Side-chain swaps in an antibody Fv against a Streptomycetaceae polyketide synthase

The target is a polyketide synthase from Streptomycetaceae, possibly a single domain of the enzyme. Its site is mostly helical, combining hydrophobic side chains with many acidic ones. All structures and binding outcomes here come from computation, and none has been measured.

Target sequence: MSTDSLTTLRGELATMSGDEAIVLIEDKVAELAAAVLHTSVDRIDRTSRLDLLGIDSLMFLELSTALHRHLGCDIPTLELMGAAHLPDIAKRALHRIQRPGSPDPTTTVAVPERSEHA

Starting antibody: VH: EVQLVESGGGLVKPGGSLRLSCAASGFLFDFYAMHWVRQAPGKGLEWVSSINSNGSRIYYADSVKGRFTISRDNSGNSLFLQMNSLRVEDTAVYYCARIFVSSSSGPYYIHRVNWGQGTLVTVSS VL: QSVLTQTPSASGTPGQRVTISCSGSRSNIGDNAIYWFQQFPGAAPQLLIYRDDNRPSGVPARFSGSKSDTSASLAISGLRSEDEAHYYCAALEGSIRIVVFGGGTKVTVL

Structure prediction before any mutation:
Amino acid sequence: MSTDSLTTLRGELATMSGDEAIVLIEDKVAELAAAVLHTSVDRIDRTSRLDLLGIDSLMFLELSTALHRHLGCDIPTLELMGAAHLPDIAKRALHRIQRPGSPDPTTTVAVPERSEHA
Amino acid sequence: EVQLVESGGGLVKPGGSLRLSCAASGFLFDFYAMHWVRQAPGKGLEWVSSINSNGSRIYYADSVKGRFTISRDNSGNSLFLQMNSLRVEDTAVYYCARIFVSSSSGPYYIHRVNWGQGTLVTVSS
Amino acid sequence: QSVLTQTPSASGTPGQRVTISCSGSRSNIGDNAIYWFQQFPGAAPQLLIYRDDNRPSGVPARFSGSKSDTSASLAISGLRSEDEAHYYCAALEGSIRIVVFGGGTKVTVL
């Protein structure tokens, strides 16, 4: 994930409530998991254990790579294999994206306010 | 700041074609489903088409199915609507919209909505 | 033909209360939340009420929403001249995550 994209993601997350932020990340995680499984995101049962979704050890490596590529977060494959379900992965990813000390020269820019709630 | 800028509208005869574009900025385009919504002069809003974040799921209103094609270029932050076999009833302002919908634990909710300024399509003999 | 049915117009004088109705079916309003948009002439619609009765930041408290069964209402209390606009209800339709709209209500301030 590029530095500019990660800066944009963090900037947008900073304008969201916790509930909005987790929904955005969970939807992306589900999309990535569906791609790894070669299925539709609409067919993913987000409450199922990851192994019951059919994610094997190679697919967990693919998912870890996709999370790095698309969310800029590094979750070890063993940690992913131990996660309960996709919402759990999303919480772990969000925490890492929001972690202090990440290199981002633009994260100190003031957070823009917008009318964004549906 | 979320910005959506439509272009490509104009005057076209029935049976003709137009391609609408929407340039997106201020958000990660490939994280969101995108939509076209139209409004005929003096009429209400009508949903036209939707495309999910990676382009794998596409939906059309029955009134445009088979004639319109929605697409996106995530690397270029752009949404498109190819409109073929245009009819007089397709005359409308066409809005590009980001409608953030999810259901992480319950009914589906709209969390955010952002609209472009619209582009006018006039289909007339 | 709009999927949701709205009263086509409403009017009042400054300070009055105006109520706009919206009706649909179980697959939209019944099972899903209702949303309201305000549209001024020449501008794109803007979100006014979300999830039945919530106001986004910046929307005055004189706007309120309610929902019962397959019907919804928007009320404008203390009507002002700047409230003259078109108002649209909207809901998600079923499980395919499309937005369906009402035909719109023109509010006129006399």

Residues are numbered sequentially along each chain, not by an antibody convention. The starting design meets the site through its heavy-chain CDR loops and serves as the current lead until a trial improves on it.

Trial 1 makes heavy-chain F31D in CDR-H1, where the phenylalanine rests against target L9, L24, K28 and L71. The design is far less likely to bind, by the model, and no reliable pose emerges. A short, charged side chain is probably ill-suited to this leucine-rich patch.

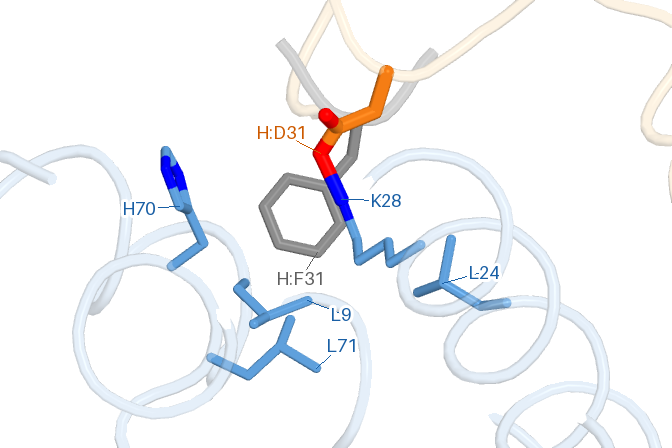
Heavy-chain F31D with target L9, L24, K28, H70 and L71; in close-ups the old side chain is gray, the new one orange and target residues blue. Here and below, any dashes link polar atoms that lie close in one sampled model; only those that persist from model to model count as bonds in the text.

Trial 2 makes heavy-chain S104Y in CDR-H3, where the serine only grazes target V23 and E26. Predicted binding is improved, and this becomes the current lead. The pose shifts, the tyrosine reaches target R46, and heavy-chain R112 gains a hydrogen bond to target T15. The ring may help by covering surface that serine cannot reach.

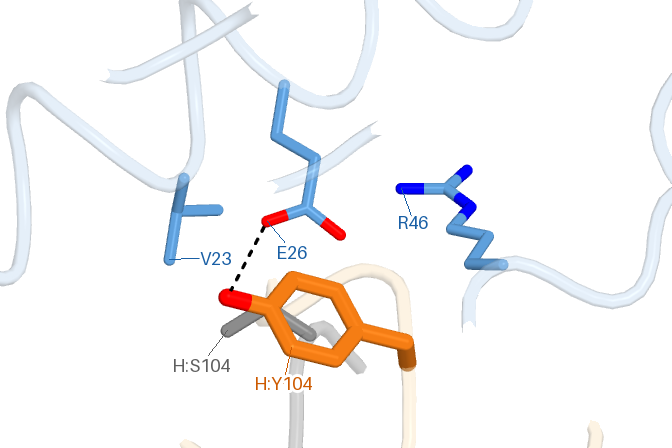
Heavy-chain S104Y with target V23, E26 and R46.

Trial 3 tests heavy-chain R57E in CDR-H2, replacing an arginine that lies against target D42 and forms a salt bridge with it. The swap is predicted to impair binding. The glutamate sits near D42, likely turning attraction into repulsion. The pose shifts, and heavy-chain Y104 trades target R46 for V23.

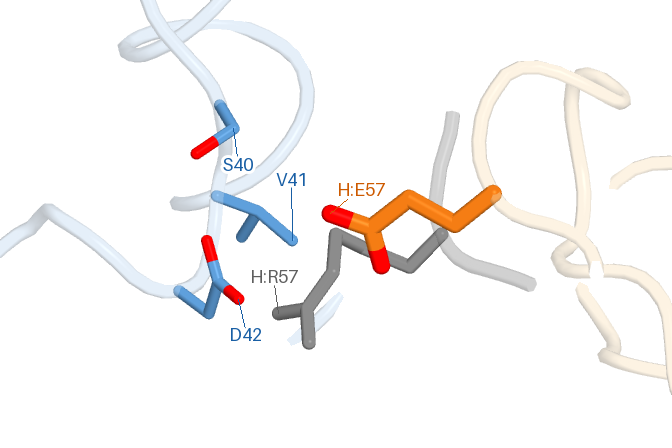
Heavy-chain R57E with target S40, V41 and D42.

Trial 4 introduces heavy-chain N54D in CDR-H2, where the asparagine touches target E31. The modelled interface deteriorates. In a shifted pose the aspartate still touches E31, and the like charges probably cost more than a salt bridge gained between heavy-chain D30 and target K28 returns.

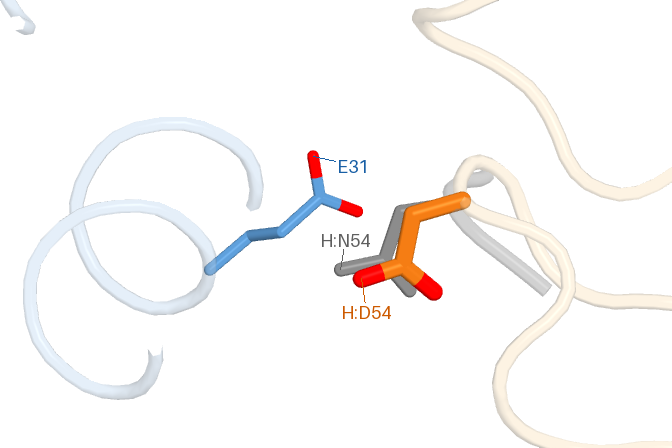
Heavy-chain N54D with target E31.

In trial 5, heavy-chain R98S replaces a CDR-H3 arginine that forms a salt bridge with target E12. Predicted binding is greatly reduced, and the model cannot place the antibody with confidence. Serine has neither the reach nor the charge for that pairing, which suggests the bridge anchors the complex.

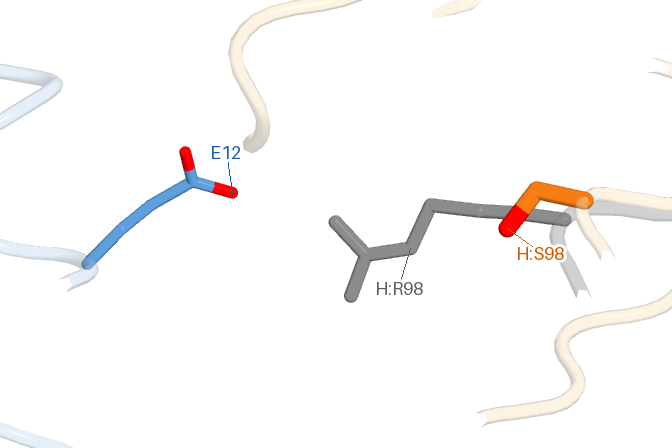
Heavy-chain R98S with target E12.

Trial 6 makes heavy-chain H111Y in CDR-H3, where the histidine leans on target E20. The variant is predicted to bind more tightly and becomes the current lead, carrying S104Y/H111Y. The tyrosine keeps E20 and adds target V23, plausibly because its larger ring covers more nonpolar surface. Heavy-chain D30 gains a salt bridge to target K28, while heavy-chain Y104 leaves target R46.

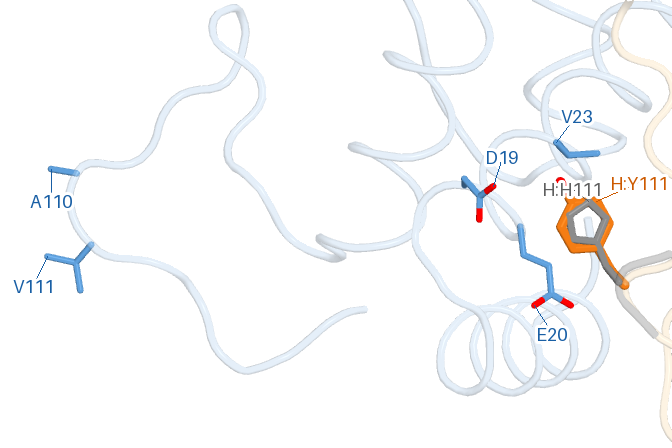
Heavy-chain H111Y with target D19, E20, V23, A110 and V111.

Trial 7 makes light-chain D52N, at a CDR-L2 position with no persistent target contact. Predicted binding is essentially unchanged, so the swap is not kept. The asparagine also stays clear of the target, which probably explains why the lost charge matters little. Heavy-chain Y104 regains target R46.

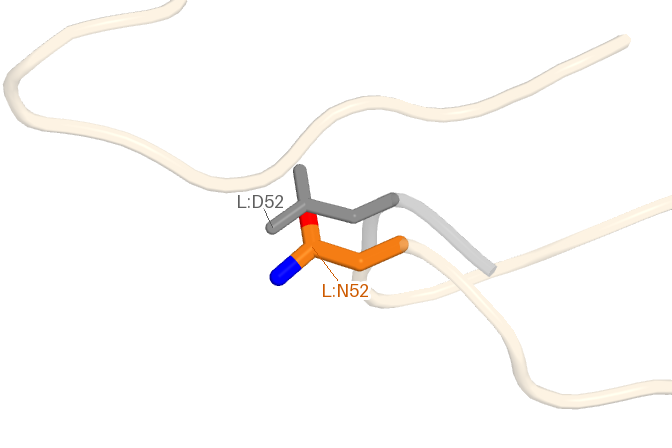
Light-chain D52N, with no target residue near enough to draw.

Trial 8 tests light-chain N54K, also in CDR-L2 and without a lasting target contact. The modelled interface is about the same, and the current lead stands. The lysine finds no partner, although heavy-chain Y104 again meets target R46. Added positive charge seems of little use this far from the acidic site.

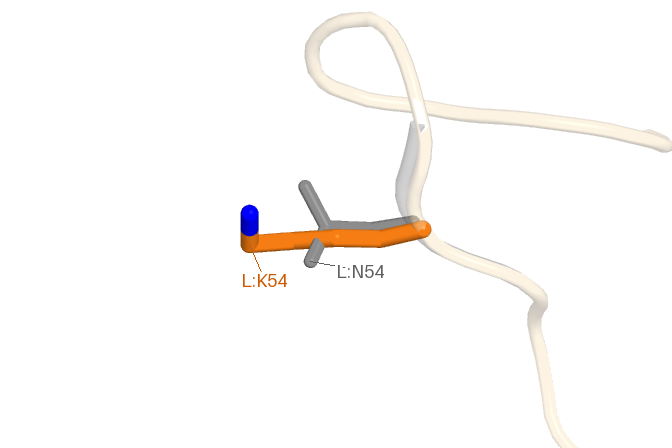
Light-chain N54K, with the old binder laid onto the new pose and no target residue near enough to draw.

Trial 9 makes heavy-chain R112S in CDR-H3. The arginine hydrogen-bonds to the side chain and backbone of target T15 and lies along target E20, forming a salt bridge. The variant is predicted to bind much more weakly. The pose shifts and the serine offers only a hydrogen bond to E20, apparently a poor substitute for a long, charged side chain that spans both partners.

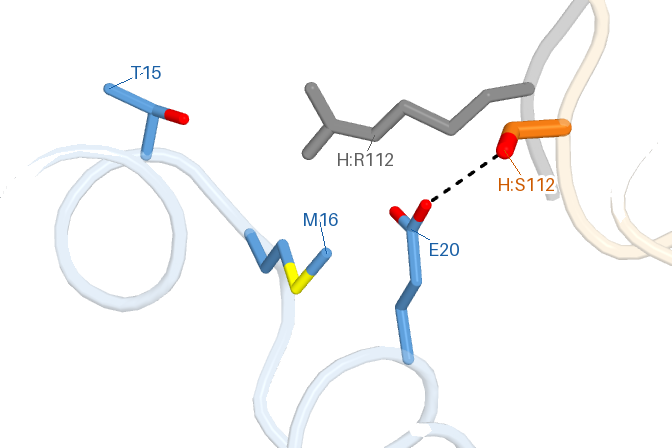
Heavy-chain R112S with target T15, M16 and E20.

Trial 10 repeats heavy-chain R57E on the current lead, where the arginine still contacts and pairs with target D42. Predicted binding is reduced. The glutamate again lies near D42, so repulsion remains the likely cause, even though heavy-chain Y104 now gains target R46.

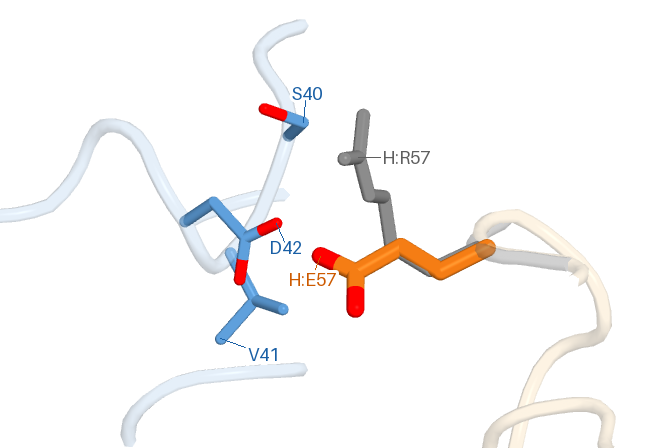
Heavy-chain R57E with target S40, V41 and D42.

Trial 11 makes heavy-chain L28A in CDR-H1, where the leucine sits against target S5, T8 and L9. The design is about as likely to bind, by the model, and is not adopted. The alanine keeps L9 and forms a backbone hydrogen bond to target E12. That bond may offset losses elsewhere: the heavy-chain D30 salt bridge, some R57 packing and an R112 hydrogen bond.

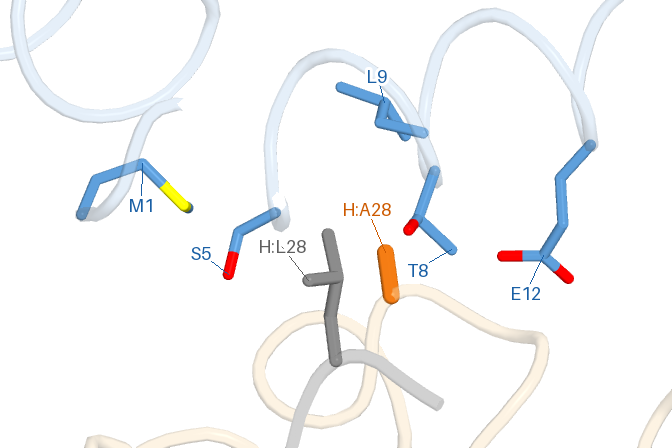
Heavy-chain L28A with target M1, S5, T8, L9 and E12.

In trial 12, heavy-chain S53H replaces a CDR-H2 serine that hydrogen-bonds to target E31. The modelled interface deteriorates sharply. The histidine touches E31 without that bond, and the pose shifts. Heavy-chain D30 loses its bonds to target K28, and heavy-chain Y32 no longer rests against target E12. The ring is probably too bulky for this spot.

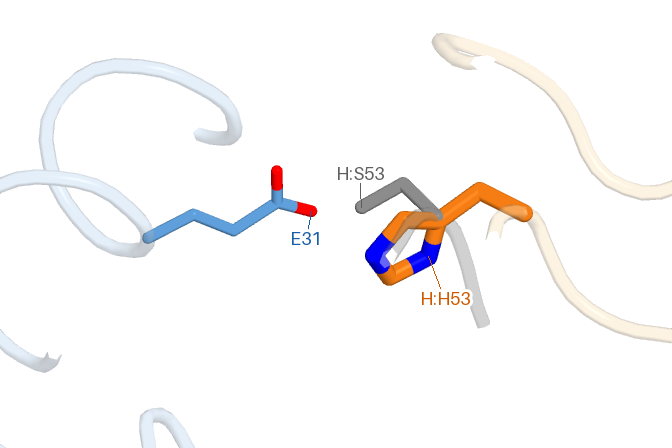
Heavy-chain S53H with target E31.

Trial 13 makes heavy-chain Y111K, replacing the ring that covers target E20 and V23. The swap is predicted to impair binding severely, leaving no dependable pose. Although E20 is acidic, the results for histidine, tyrosine and lysine suggest that this position depends on a ring more than on positive charge.

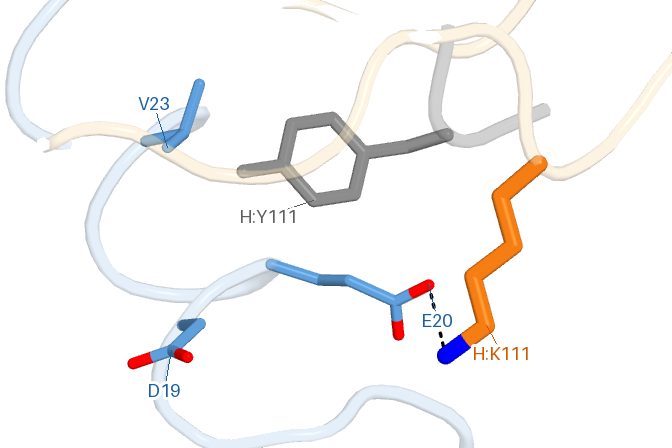
Heavy-chain Y111K with target D19, E20 and V23.

Trial 14 tests heavy-chain S56G in CDR-H2, where the serine just brushes target V41. Predicted binding hardly changes, and the current lead is retained. The glycine makes no stable contact, suggesting that the serine contributes little. Heavy-chain Y104 picks up target R46.

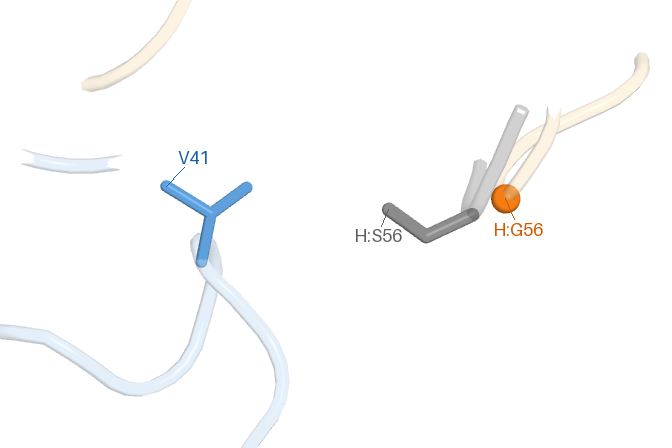
Heavy-chain S56G with target V41.

Trial 15 makes heavy-chain L28Y, again replacing the leucine beside target S5, T8 and L9. The design is predicted to bind far more weakly. The tyrosine touches target M1, S5 and L9 and forms a backbone hydrogen bond to target E12, while heavy-chain D30 loses its salt bridge. Alanine has the same bond and the same loss without penalty, so the contacts do not explain the result; excess bulk is one possibility.

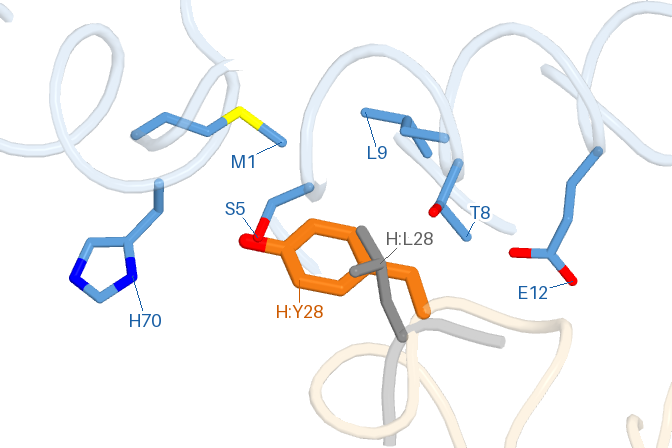
Heavy-chain L28Y with target M1, S5, T8, L9, E12 and H70.

Trial 16 introduces heavy-chain D30S in CDR-H1, where the aspartate holds target K28 through a salt bridge and a backbone hydrogen bond. Predicted binding is reduced. The serine keeps only the backbone bond, and heavy-chain Y104 gains target R46. The missing charge is the likely cause, although the bridge also disappears in L28A at no net cost.

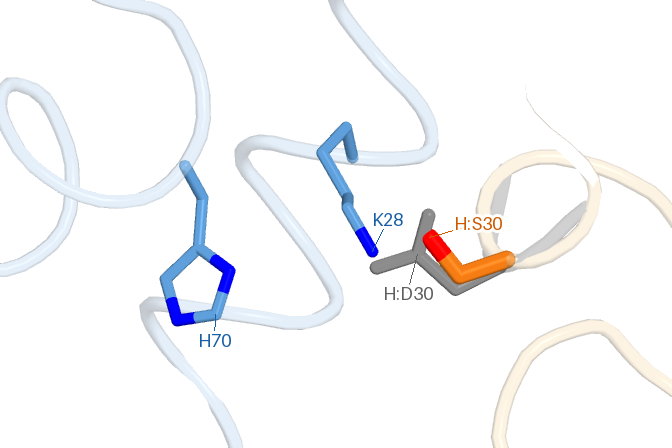
Heavy-chain D30S with target K28 and H70.

Trial 17 makes heavy-chain F31V, replacing the ring set among target L9, L24, K28 and L71. The variant is much less likely to bind, by the model, and has no trustworthy pose. Together with F31D, this suggests that the patch needs a large nonpolar side chain, since a small hydrophobic one does not suffice.

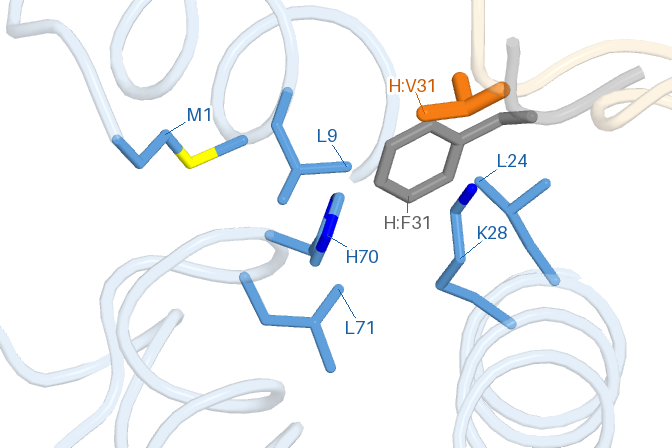
Heavy-chain F31V, laid onto the earlier design's pose, with target M1, L9, L24, K28, H70 and L71.

The best design overall carries heavy-chain S104Y/H111Y and is predicted to bind much more tightly than the start, with a confidently modelled interface. Heavy-chain Y104 here rests on target E26; its contact with target R46 comes and goes without tracking the outcomes. Heavy-chain S103 also hydrogen-bonds to target D27.

Final antibody: VH: EVQLVESGGGLVKPGGSLRLSCAASGFLFDFYAMHWVRQAPGKGLEWVSSINSNGSRIYYADSVKGRFTISRDNSGNSLFLQMNSLRVEDTAVYYCARIFVSSYSGPYYIYRVNWGQGTLVTVSS VL: QSVLTQTPSASGTPGQRVTISCSGSRSNIGDNAIYWFQQFPGAAPQLLIYRDDNRPSGVPARFSGSKSDTSASLAISGLRSEDEAHYYCAALEGSIRIVVFGGGTKVTVL

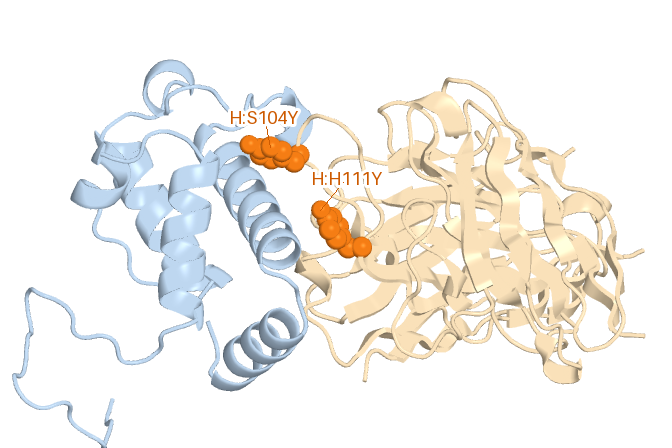
The whole final complex, with the target pale blue, the binder pale orange and side chains that differ from the start as orange spheres.

Against this target, the predictions favor aromatic rings on the heavy chain: F31 in the patch around target L9, L24 and L71, Y111 over target E20 and V23, and Y104 near target E26. They also favor matched charges, with heavy-chain R98, R112 and R57 facing target E12, E20 and D42, and heavy-chain D30 facing target K28. Beside target E31, a small hydrogen-bonding residue at heavy-chain 53 and a neutral one at 54 fare best.

Heavy-chain 28 tolerates alanine, and the swaps at heavy-chain 56 and light-chain 52 and 54 make little predicted difference. The predictions argue against placing acids beside target E31 or D42, shortening heavy-chain R98 or R112, removing the rings at heavy-chain 31 or 111, and adding bulky rings at heavy-chain 28 or 53.